Substitutions in an antibody Fv modelled against a DUF2187 domain-containing protein from Lactobacillaceae

Target sequence: MAVELKIGDYVAGKKFASLEHDFKGEIEKVYENSVLILIKEFQKADEPIVNEYNHRAVVRKDDAKLIKAAPKPKVVPEKED

Starting Fv, numbered sequentially along its heavy (H:) and light (L:) chains: VH: QVQLVQSGAEVKKPGSSVKVSCKASGGSVDESVVSWVRQAPGQGLEWMGWIFPAVGKTNYAQKFQGRVIITADESSNTAYMELNSLKSEDTAVYYCAKPANPGFSSDSDSNGGAFEIWGQGTMVTVSS VL: DIVLTQTPLSLPVSLGDQASISCRSSQSLLDSKGNNYLHWYLQKPGQSPKLLIYKASNRASGVPDRFSGSGSGTDFTLKISRVEAEDLGVYFCSQGDGLGPTTFGAGTKLELK

The two are predicted to dock like this:
């Protein structure tokens, strides 16, 4: 069963034409077929491009692999339901 | 797939401004570059600039720097091109265009930033 | 400043002819990975441009196989093996990688003799 990516997930992102290497970061937005990643870890050679794009990259969902799921949402109060 | 629908034709006086809208459907305006290209009557195509809303970047052709403002609004899924200080030579059809794939291309199957998706065009006539 | 020079500017044909359009770039469009950032568009009267060929030789989705692109570096060619009525219009070459500026050739009008 495919893992559904969500905001806050930590992922490995596949390089795109501007970058020479794969990168890692946190999902900031989820689109229908892609995700916006705030880049946290990247190779030093890619730093000028990472800075140019404000540490953001958009990749297809198939090109983002989950490393660590986002923290669970707040616990529903035990008195409900 | 993504479709782009532009606002209707406009008639403007010299010295005024025009703002053309480009509404996306079937995908987010944010997830890739949106370019603006114009074509004067009987003439070729002229790239004006682009916006990549998700990363917060714009890039304007030198000829239009200072006169063009390209923006996007995620909530309405719409990009805009505003051209100020209009002159008669700004009479043209204005197109929005974008690549089919999100982001910038990174692999052998990508179209290299080629414009696969075009709006229908917006005629802007600048006359006294 | 990358300049694209298209030849011819007007190409009269009969239906069924082979047609060939040239685009020459003032600078090499070949990157270190082997991609040529040269694209071809067709604009029919009253319509938006339509992508035909991207990265010199790749047909866009839905483009018939009678269209083919070739070339590398600075010299590129679009060929139509058998011109059909729906192929008439203006052909533009374009250069750009989606990051920097895009430029277009002046266009080649494919028209009936």
């Amino acid at each position: 069963m495919a893992v559904e990516l969500k905001i806050g997930d930590y992922v490995a992102g596949k390089k795109f034409a501007s970058l020479e290497h794969d990168f890692k970061g946190e999902i900031e937005k989820v689109y229908e077929n892609s995700v916006l990643i705030l880049i946290k870890e990247f190779q030093k050679a890619d730093e000028p491009i990472v800075n140019e794009y404000n540490h953001r990259a958009v990749v297809r969902k198939d090109d983002a692999k989950l490393i660590k799921a986002a923290p669970k949402p707040k616990v529903v109060p035990e008195k409900e339901d | 797939q993504v479709q782009l629908v532009q606002s209707g034709a406009e008639v403007k006086k010299p010295g005024s401004s025009v703002k053309v809208s480009c509404k996306a459907s079937g995908g987010s305006v944010d997830e890739s570059v949106v370019s603006w290209v114009r074509q004067a009557p009987g003439q070729g195509l002229e790239w004006m600039g682009w916006i990549f809303p998700a990363v917060g970047k714009t890039n304007y052709a030198q000829k239009f720097q200072g006169r063009v403002i390209i923006t996007a609004d995620e909530s309405s899924n719409t990009a805009y091109m505003e051209l100020n200080s209009l002159k008669s030579e700004d009479t043209a059809v204005y197109y929005c265009a974008k690549p089919a794939n999100p982001g910038f291309s990174s692999d052998s199957d990508s179209n290299g930033g080629a414009f696969e998706i075009w709006g229908q065009g917006t005629m802007v006539t600048v006359s006294s | 400043d990358i300049v694209l020079t298209q030849t011819p500017l007007s190409l009269p044909v009969s239906l069924g002819d082979q047609a060939s359009i040239s685009c020459r770039s003032s600078q090499s469009l070949l990157d270190s990975k082997g991609n040529n950032y040269l694209h071809w568009y067709l604009q029919k009267p009253g319509q938006s441009p339509k992508l035909l060929i991207y990265k010199a030789s790749n047909r866009a989705s839905g483009v018939p196989d009678r269209f083919s692109g070739s070339g590398s570096g600075t010299d590129f060619t679009l060929k139509i093996s058998r011109v059909e009525a729906e192929d008439l219009g203006v052909y533009f070459c374009s250069q750009g990688d989606g990051l920097g500026p895009t430029t277009f050739g002046a266009g080649t009008k494919l028209e009936l003799k």

All structures and effects on binding are computed with a model, not measured.

1. L:K33N ranks about level with the starting design, which is the initial baseline. This CDR-L1 lysine only grazes target A17 and L19, and the shorter, neutral asparagine keeps no stable contact. So marginal a contact appears to contribute little, and the substitution is not kept.

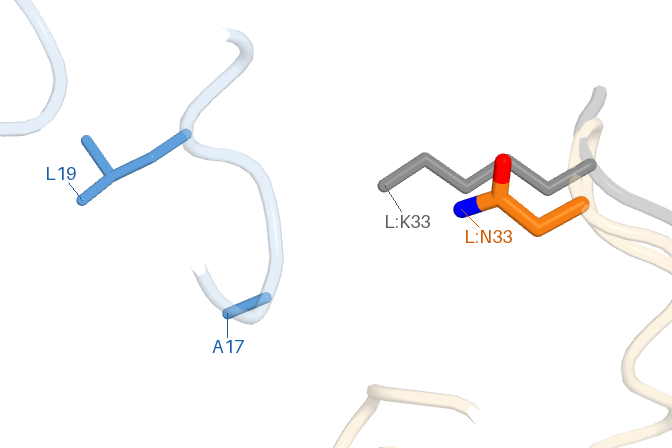
L:K33N beside target A17 and L19, with the old side chain gray, the new one orange and target residues blue. These views use one predicted model apiece and draw its polar contacts as dashes; the discussion ignores those that don't recur across predictions.

2. H:D30E+H:E31Y scores far below the baseline. In CDR-H1, H:D30 forms a salt bridge with target K29, H:E31 hydrogen-bonds to target S34, and both rest against target Y31. The longer glutamate at H:30 holds neither of the aspartate's contacts, while the tyrosine at H:31 lies against target E28, K29 and L36 and makes a backbone hydrogen bond to target Y31. The pose shifts, and framework H:E74 also loses its salt bridge to K29. Keeping the charge at H:30 is apparently not enough when the surrounding geometry changes.

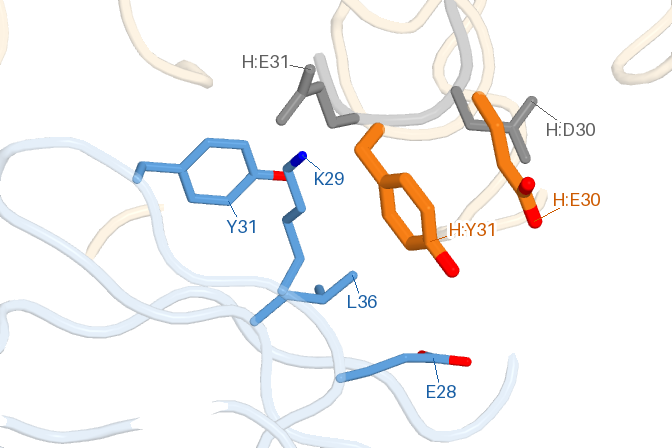
H:D30E+H:E31Y with target E28, K29, Y31 and L36, the old binder laid onto the new pose.

3. With H:D30Y+H:F52W+H:D107N, predicted affinity decreases sharply. The model cannot place this candidate reliably, so only the old contacts offer clues. Tyrosine removes the charge that pairs with target K29, and tryptophan enlarges the CDR-H2 ring that sits on target V58. Either seems a likelier cause than the change at H:D107, which has no stable contact in the baseline.

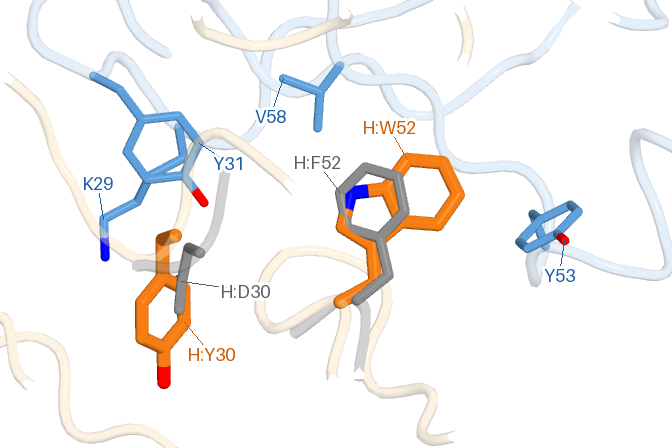
H:D30Y and H:F52W with target K29, Y31, Y53 and V58.

4. H:A54T+H:D107P ranks much worse. Threonine still meets target L36, as the CDR-H2 alanine does, and neither residue at H:107 engages the target. However, neighboring H:V55 loses its backbone hydrogen bond to target N54. The branched threonine may nudge CDR-H2 out of place, or proline may restrict CDR-H3; this pair cannot distinguish the two.

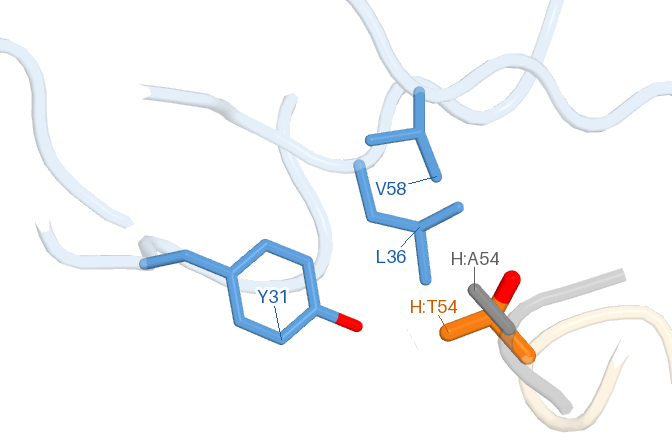
H:A54T with target Y31, L36 and V58.

5. H:P102A+H:G103V+H:F104Y scores about the same as the baseline. In CDR-H3, alanine gives up the proline's packing on target S34, and valine loses the glycine's faint contact with target V58. Tyrosine keeps the phenylalanine's aromatic partners, target F16 and Y53, suggesting room for an added hydroxyl. None of the three is retained.

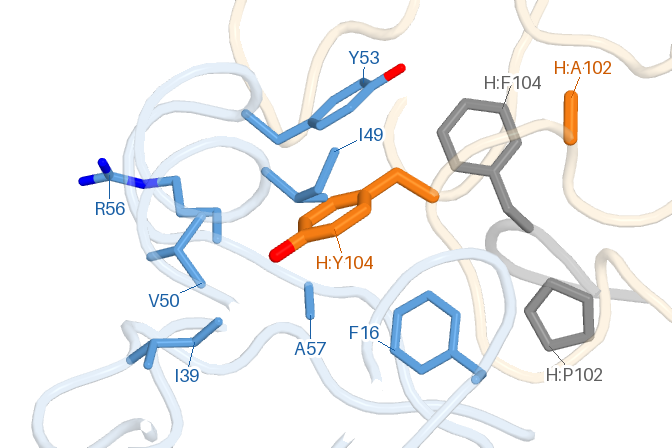
H:F104Y and H:P102A with target F16, I39, I49, V50, Y53, R56 and A57.

6. For H:G26P+H:S105V+H:S106F, predicted affinity is essentially unchanged. The original residues only brush target E32, F16 and A17, respectively. Proline and valine make no lasting contact, while phenylalanine settles against A17. A ring on so small a side chain probably buries little surface, and the baseline stands.

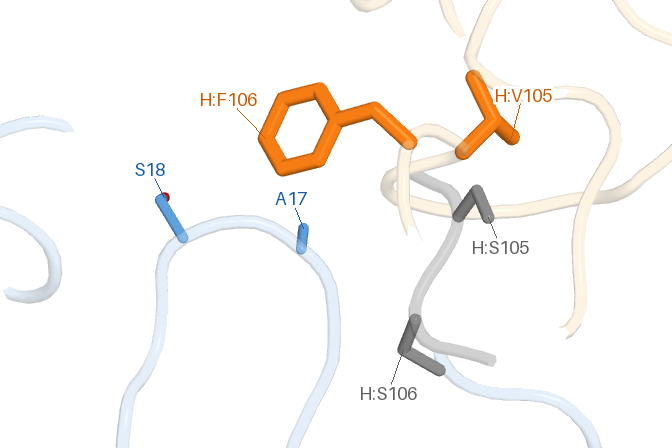
H:S106F and H:S105V with target A17 and S18, the old binder laid onto the new pose.

7. H:F104I is computed to be roughly neutral. Isoleucine keeps the contact with target Y53 and trades target F16 for A17. An aliphatic side chain seems to serve as well as an aromatic one in this version of the loop, and phenylalanine stays.

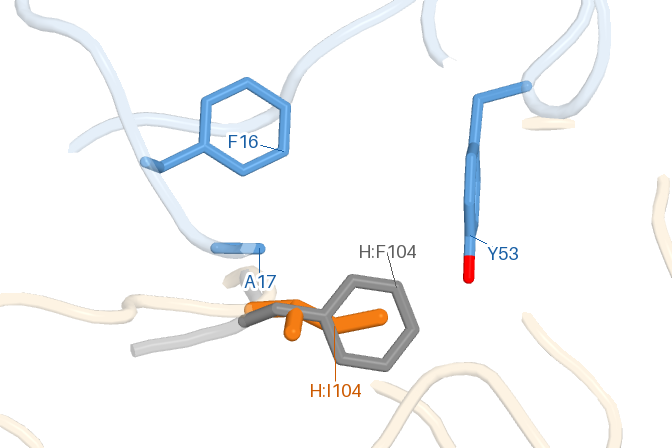
H:F104I with target F16, A17 and Y53.

8. H:F52V+H:S105V+H:S106Y ranks far lower. The short valine at H:52 no longer reaches target V58. The valine at H:105 now leans on target Y53, and the tyrosine at H:106 forms a main-chain hydrogen bond with the backbone of target A17. Since candidate 6 tolerates similar changes at those two positions, the missing H:F52 ring is the leading suspect.

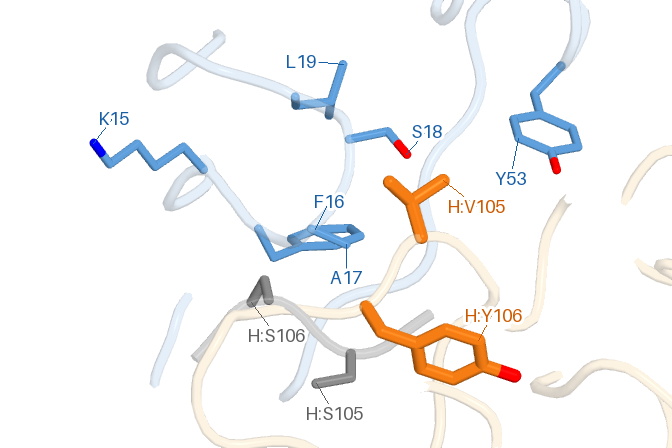
H:S106Y and H:S105V with target K15, F16, A17, S18, L19 and Y53.

9. H:E31N+H:V55H is computed to be strongly unfavorable, and its placement on the target is uncertain. In the baseline, H:E31 engages target Y31 and S34, while H:V55 fits against target Y53 and R56 and makes the backbone hydrogen bond to target N54. The shorter asparagine may fall short of S34, and the larger, polar histidine may not fit the valine's space, but neither idea can be checked without a dependable pose.

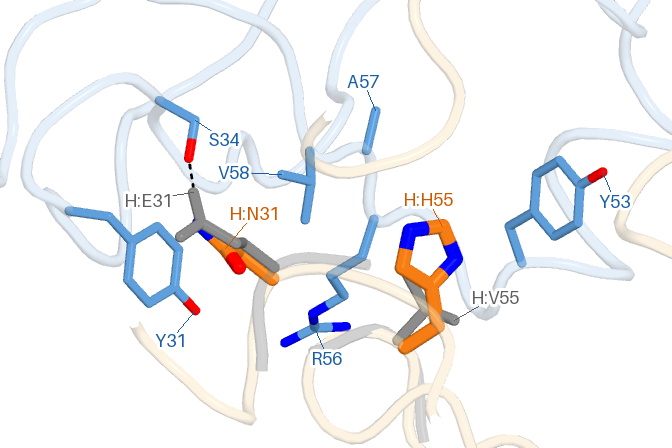
H:V55H+H:E31N with target Y31, S34, Y53, R56, A57 and V58.

10. H:F104T ranks alongside the baseline. Threonine replaces the packing on target F16 and Y53 with glancing contacts to target F16, V58 and R60, and L:K33 ends up near the like-charged target K15. The contacts do not explain why this costs so little. With candidates 5 and 7, it suggests that the starting design depends little on the ring at H:104. Phenylalanine remains.

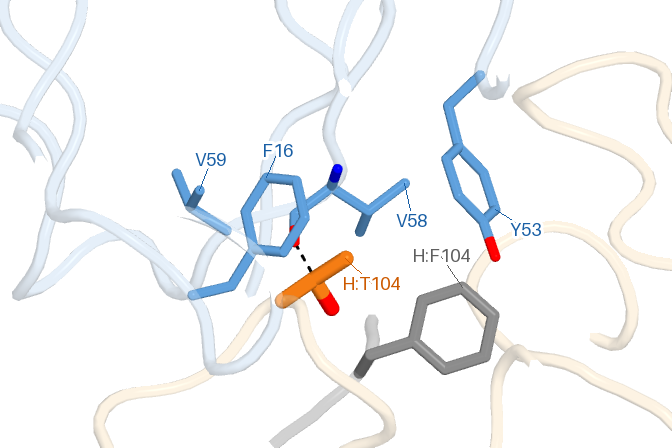
H:F104T with target F16, Y53, V58 and V59.

11. H:G103P scores above the baseline and becomes the new one. Glycine only skims target V58, proline has no stable contact, and adjacent H:P102 loses its packing on target S34, so these contacts do not account for the gain. Proline restricts the backbone far more than glycine and may hold CDR-H3 in a useful shape. Valine here, within candidate 5, brings no net gain.

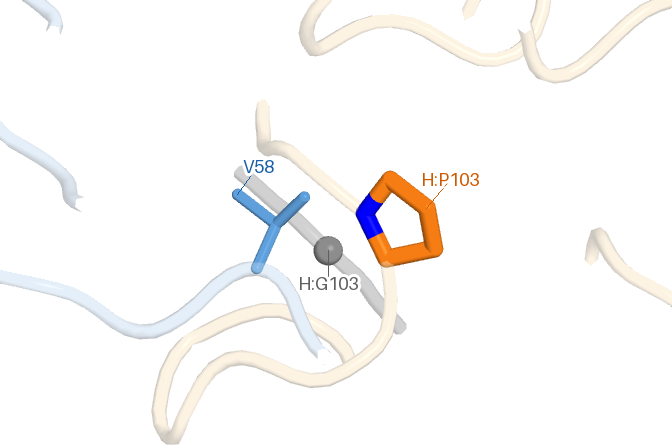
H:G103P with target V58.

12. With H:P99D+H:D107Y+L:L99I, predicted affinity increases, and all three are carried forward. In the baseline containing H:P103, H:D107 packs against target R60 and forms a salt bridge with it; tyrosine keeps the packing without the charge. H:99 has no stable contact before or after, and isoleucine in CDR-L3 loosens the leucine's contact with target Y53. Meanwhile H:F104 gains target S18, I39 and R56, suggesting a better-seated CDR-H3. This candidate alone cannot apportion the credit.

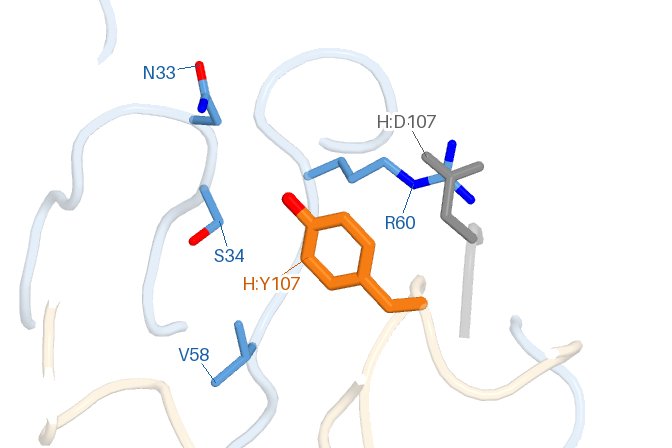
H:D107Y with target N33, S34, V58 and R60.

13. The reversion H:Y107D ranks worse, so tyrosine stays. Aspartate restores the salt bridge to target R60, and H:S28 picks up target Y31, yet these do not compensate. This isolates tyrosine as the better of the two residues here. Its broad ring may cover the arginine more effectively, while an exposed salt bridge often gains little because both charges must shed water.

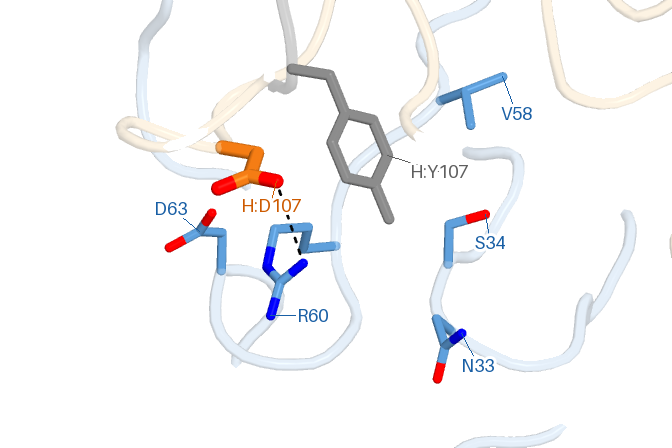
H:Y107D with target N33, S34, V58, R60 and D63.

14. H:F52V+H:D109G scores far below the baseline. Valine again loses target V58 and only grazes target Y53, while glycine gives up the CDR-H3 aspartate's packing on target A17. The H:V55 hydrogen bond to target N54 also disappears, as do the contacts of H:E74 with target K29 and H:F104 with target S18. Two large drops sharing H:F52V implicate the ring, although neither tests it alone.

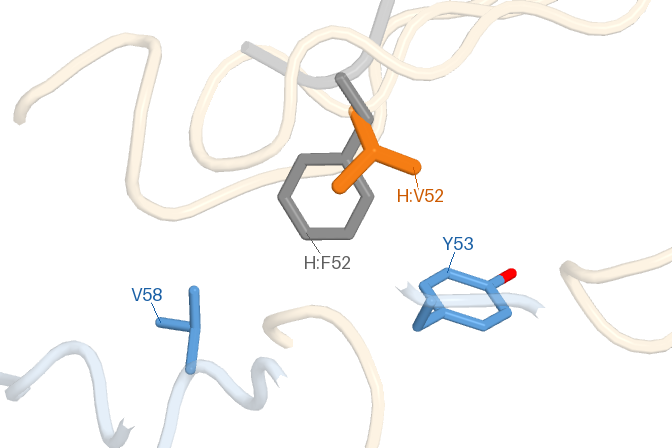
H:F52V with target Y53 and V58.

15. H:E31L+H:S105V+L:K33M is computed to be unfavorable. Leucine rests on target Y31 and V58 but cannot make the glutamate's hydrogen bond to target S34. At H:105, valine meets V58 as serine now does, and methionine loses the lysine's slight contact with target A17. New contacts appear at H:G56, H:S106 and H:Y107, but H:F52 leaves V58 and H:A54 leaves target L36. Since the other two positions tolerate changes in candidates 1 and 6, the leucine is the likeliest cause.

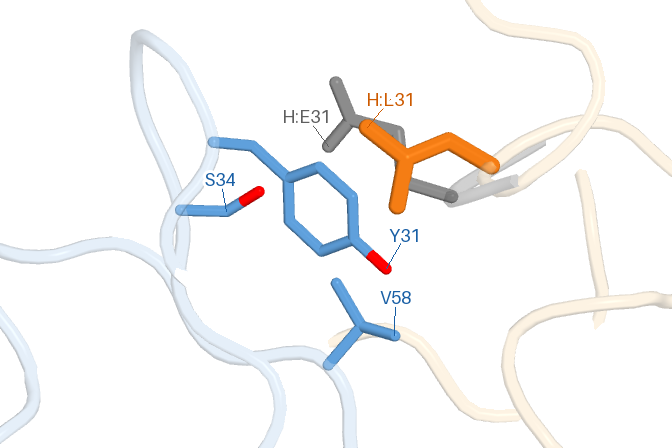
H:E31L with target Y31, S34 and V58.

16. H:V34I+H:S110D ranks higher, and both substitutions are kept. Neither position, in CDR-H1 and CDR-H3 respectively, has a stable target contact before or after, so the contacts leave the gain unexplained. Isoleucine might fill space beneath the loops, and aspartate might alter the shape or charge of CDR-H3.

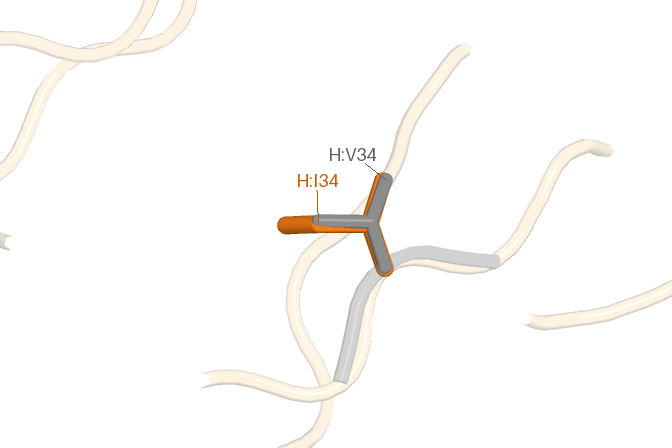
H:V34I, with no target residue close enough to be drawn.

Candidate 16 is the best design overall and ranks far above the start, with a confidently predicted interface. It carries H:V34I+H:P99D+H:G103P+H:D107Y+H:S110D+L:L99I.

Final sequences: VH: QVQLVQSGAEVKKPGSSVKVSCKASGGSVDESVISWVRQAPGQGLEWMGWIFPAVGKTNYAQKFQGRVIITADESSNTAYMELNSLKSEDTAVYYCAKDANPPFSSYSDDNGGAFEIWGQGTMVTVSS VL: DIVLTQTPLSLPVSLGDQASISCRSSQSLLDSKGNNYLHWYLQKPGQSPKLLIYKASNRASGVPDRFSGSGSGTDFTLKISRVEAEDLGVYFCSQGDGIGPTTFGAGTKLELK

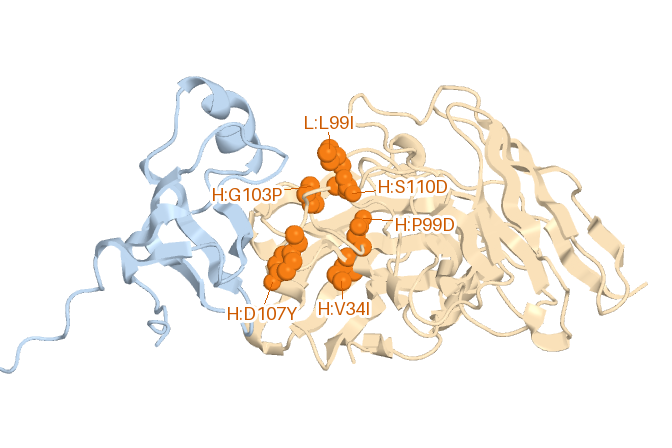
The final complex, with the target pale blue, the binder pale orange and side chains that differ from the start as orange spheres.

Against this target, the predictions favor a heavy-chain interface with acidic residues at one edge. H:D30 and H:E74 pair with target K29, and H:E31 hydrogen-bonds to target S34 beside target Y31. In CDR-H2, they favor keeping phenylalanine at H:52 on target V58, a small alanine at H:54 on target L36, and valine at H:55 with its backbone hydrogen bond to target N54. H:K57 adds a salt bridge to target E52.

In CDR-H3, the clearest computed preferences are proline over glycine at H:103 and tyrosine over aspartate at H:107, where the ring covers target S34, V58 and R60. H:S106 hydrogen-bonds to the backbone of V58 and R60. H:F104 finishes in a largely hydrophobic pocket that includes target F16, L19, I39, I49, V50 and Y53. A large nonpolar side chain should suit that pocket, although alternatives are tested only in the starting loop, where they make little difference.

The predictions argue against replacing H:D30 or H:E31, shrinking or enlarging H:F52, and adding bulk at H:54 or H:55, with the caution that all these changes come combined with others. They also argue against trading the H:Y107 ring for an aspartate just to gain a salt bridge.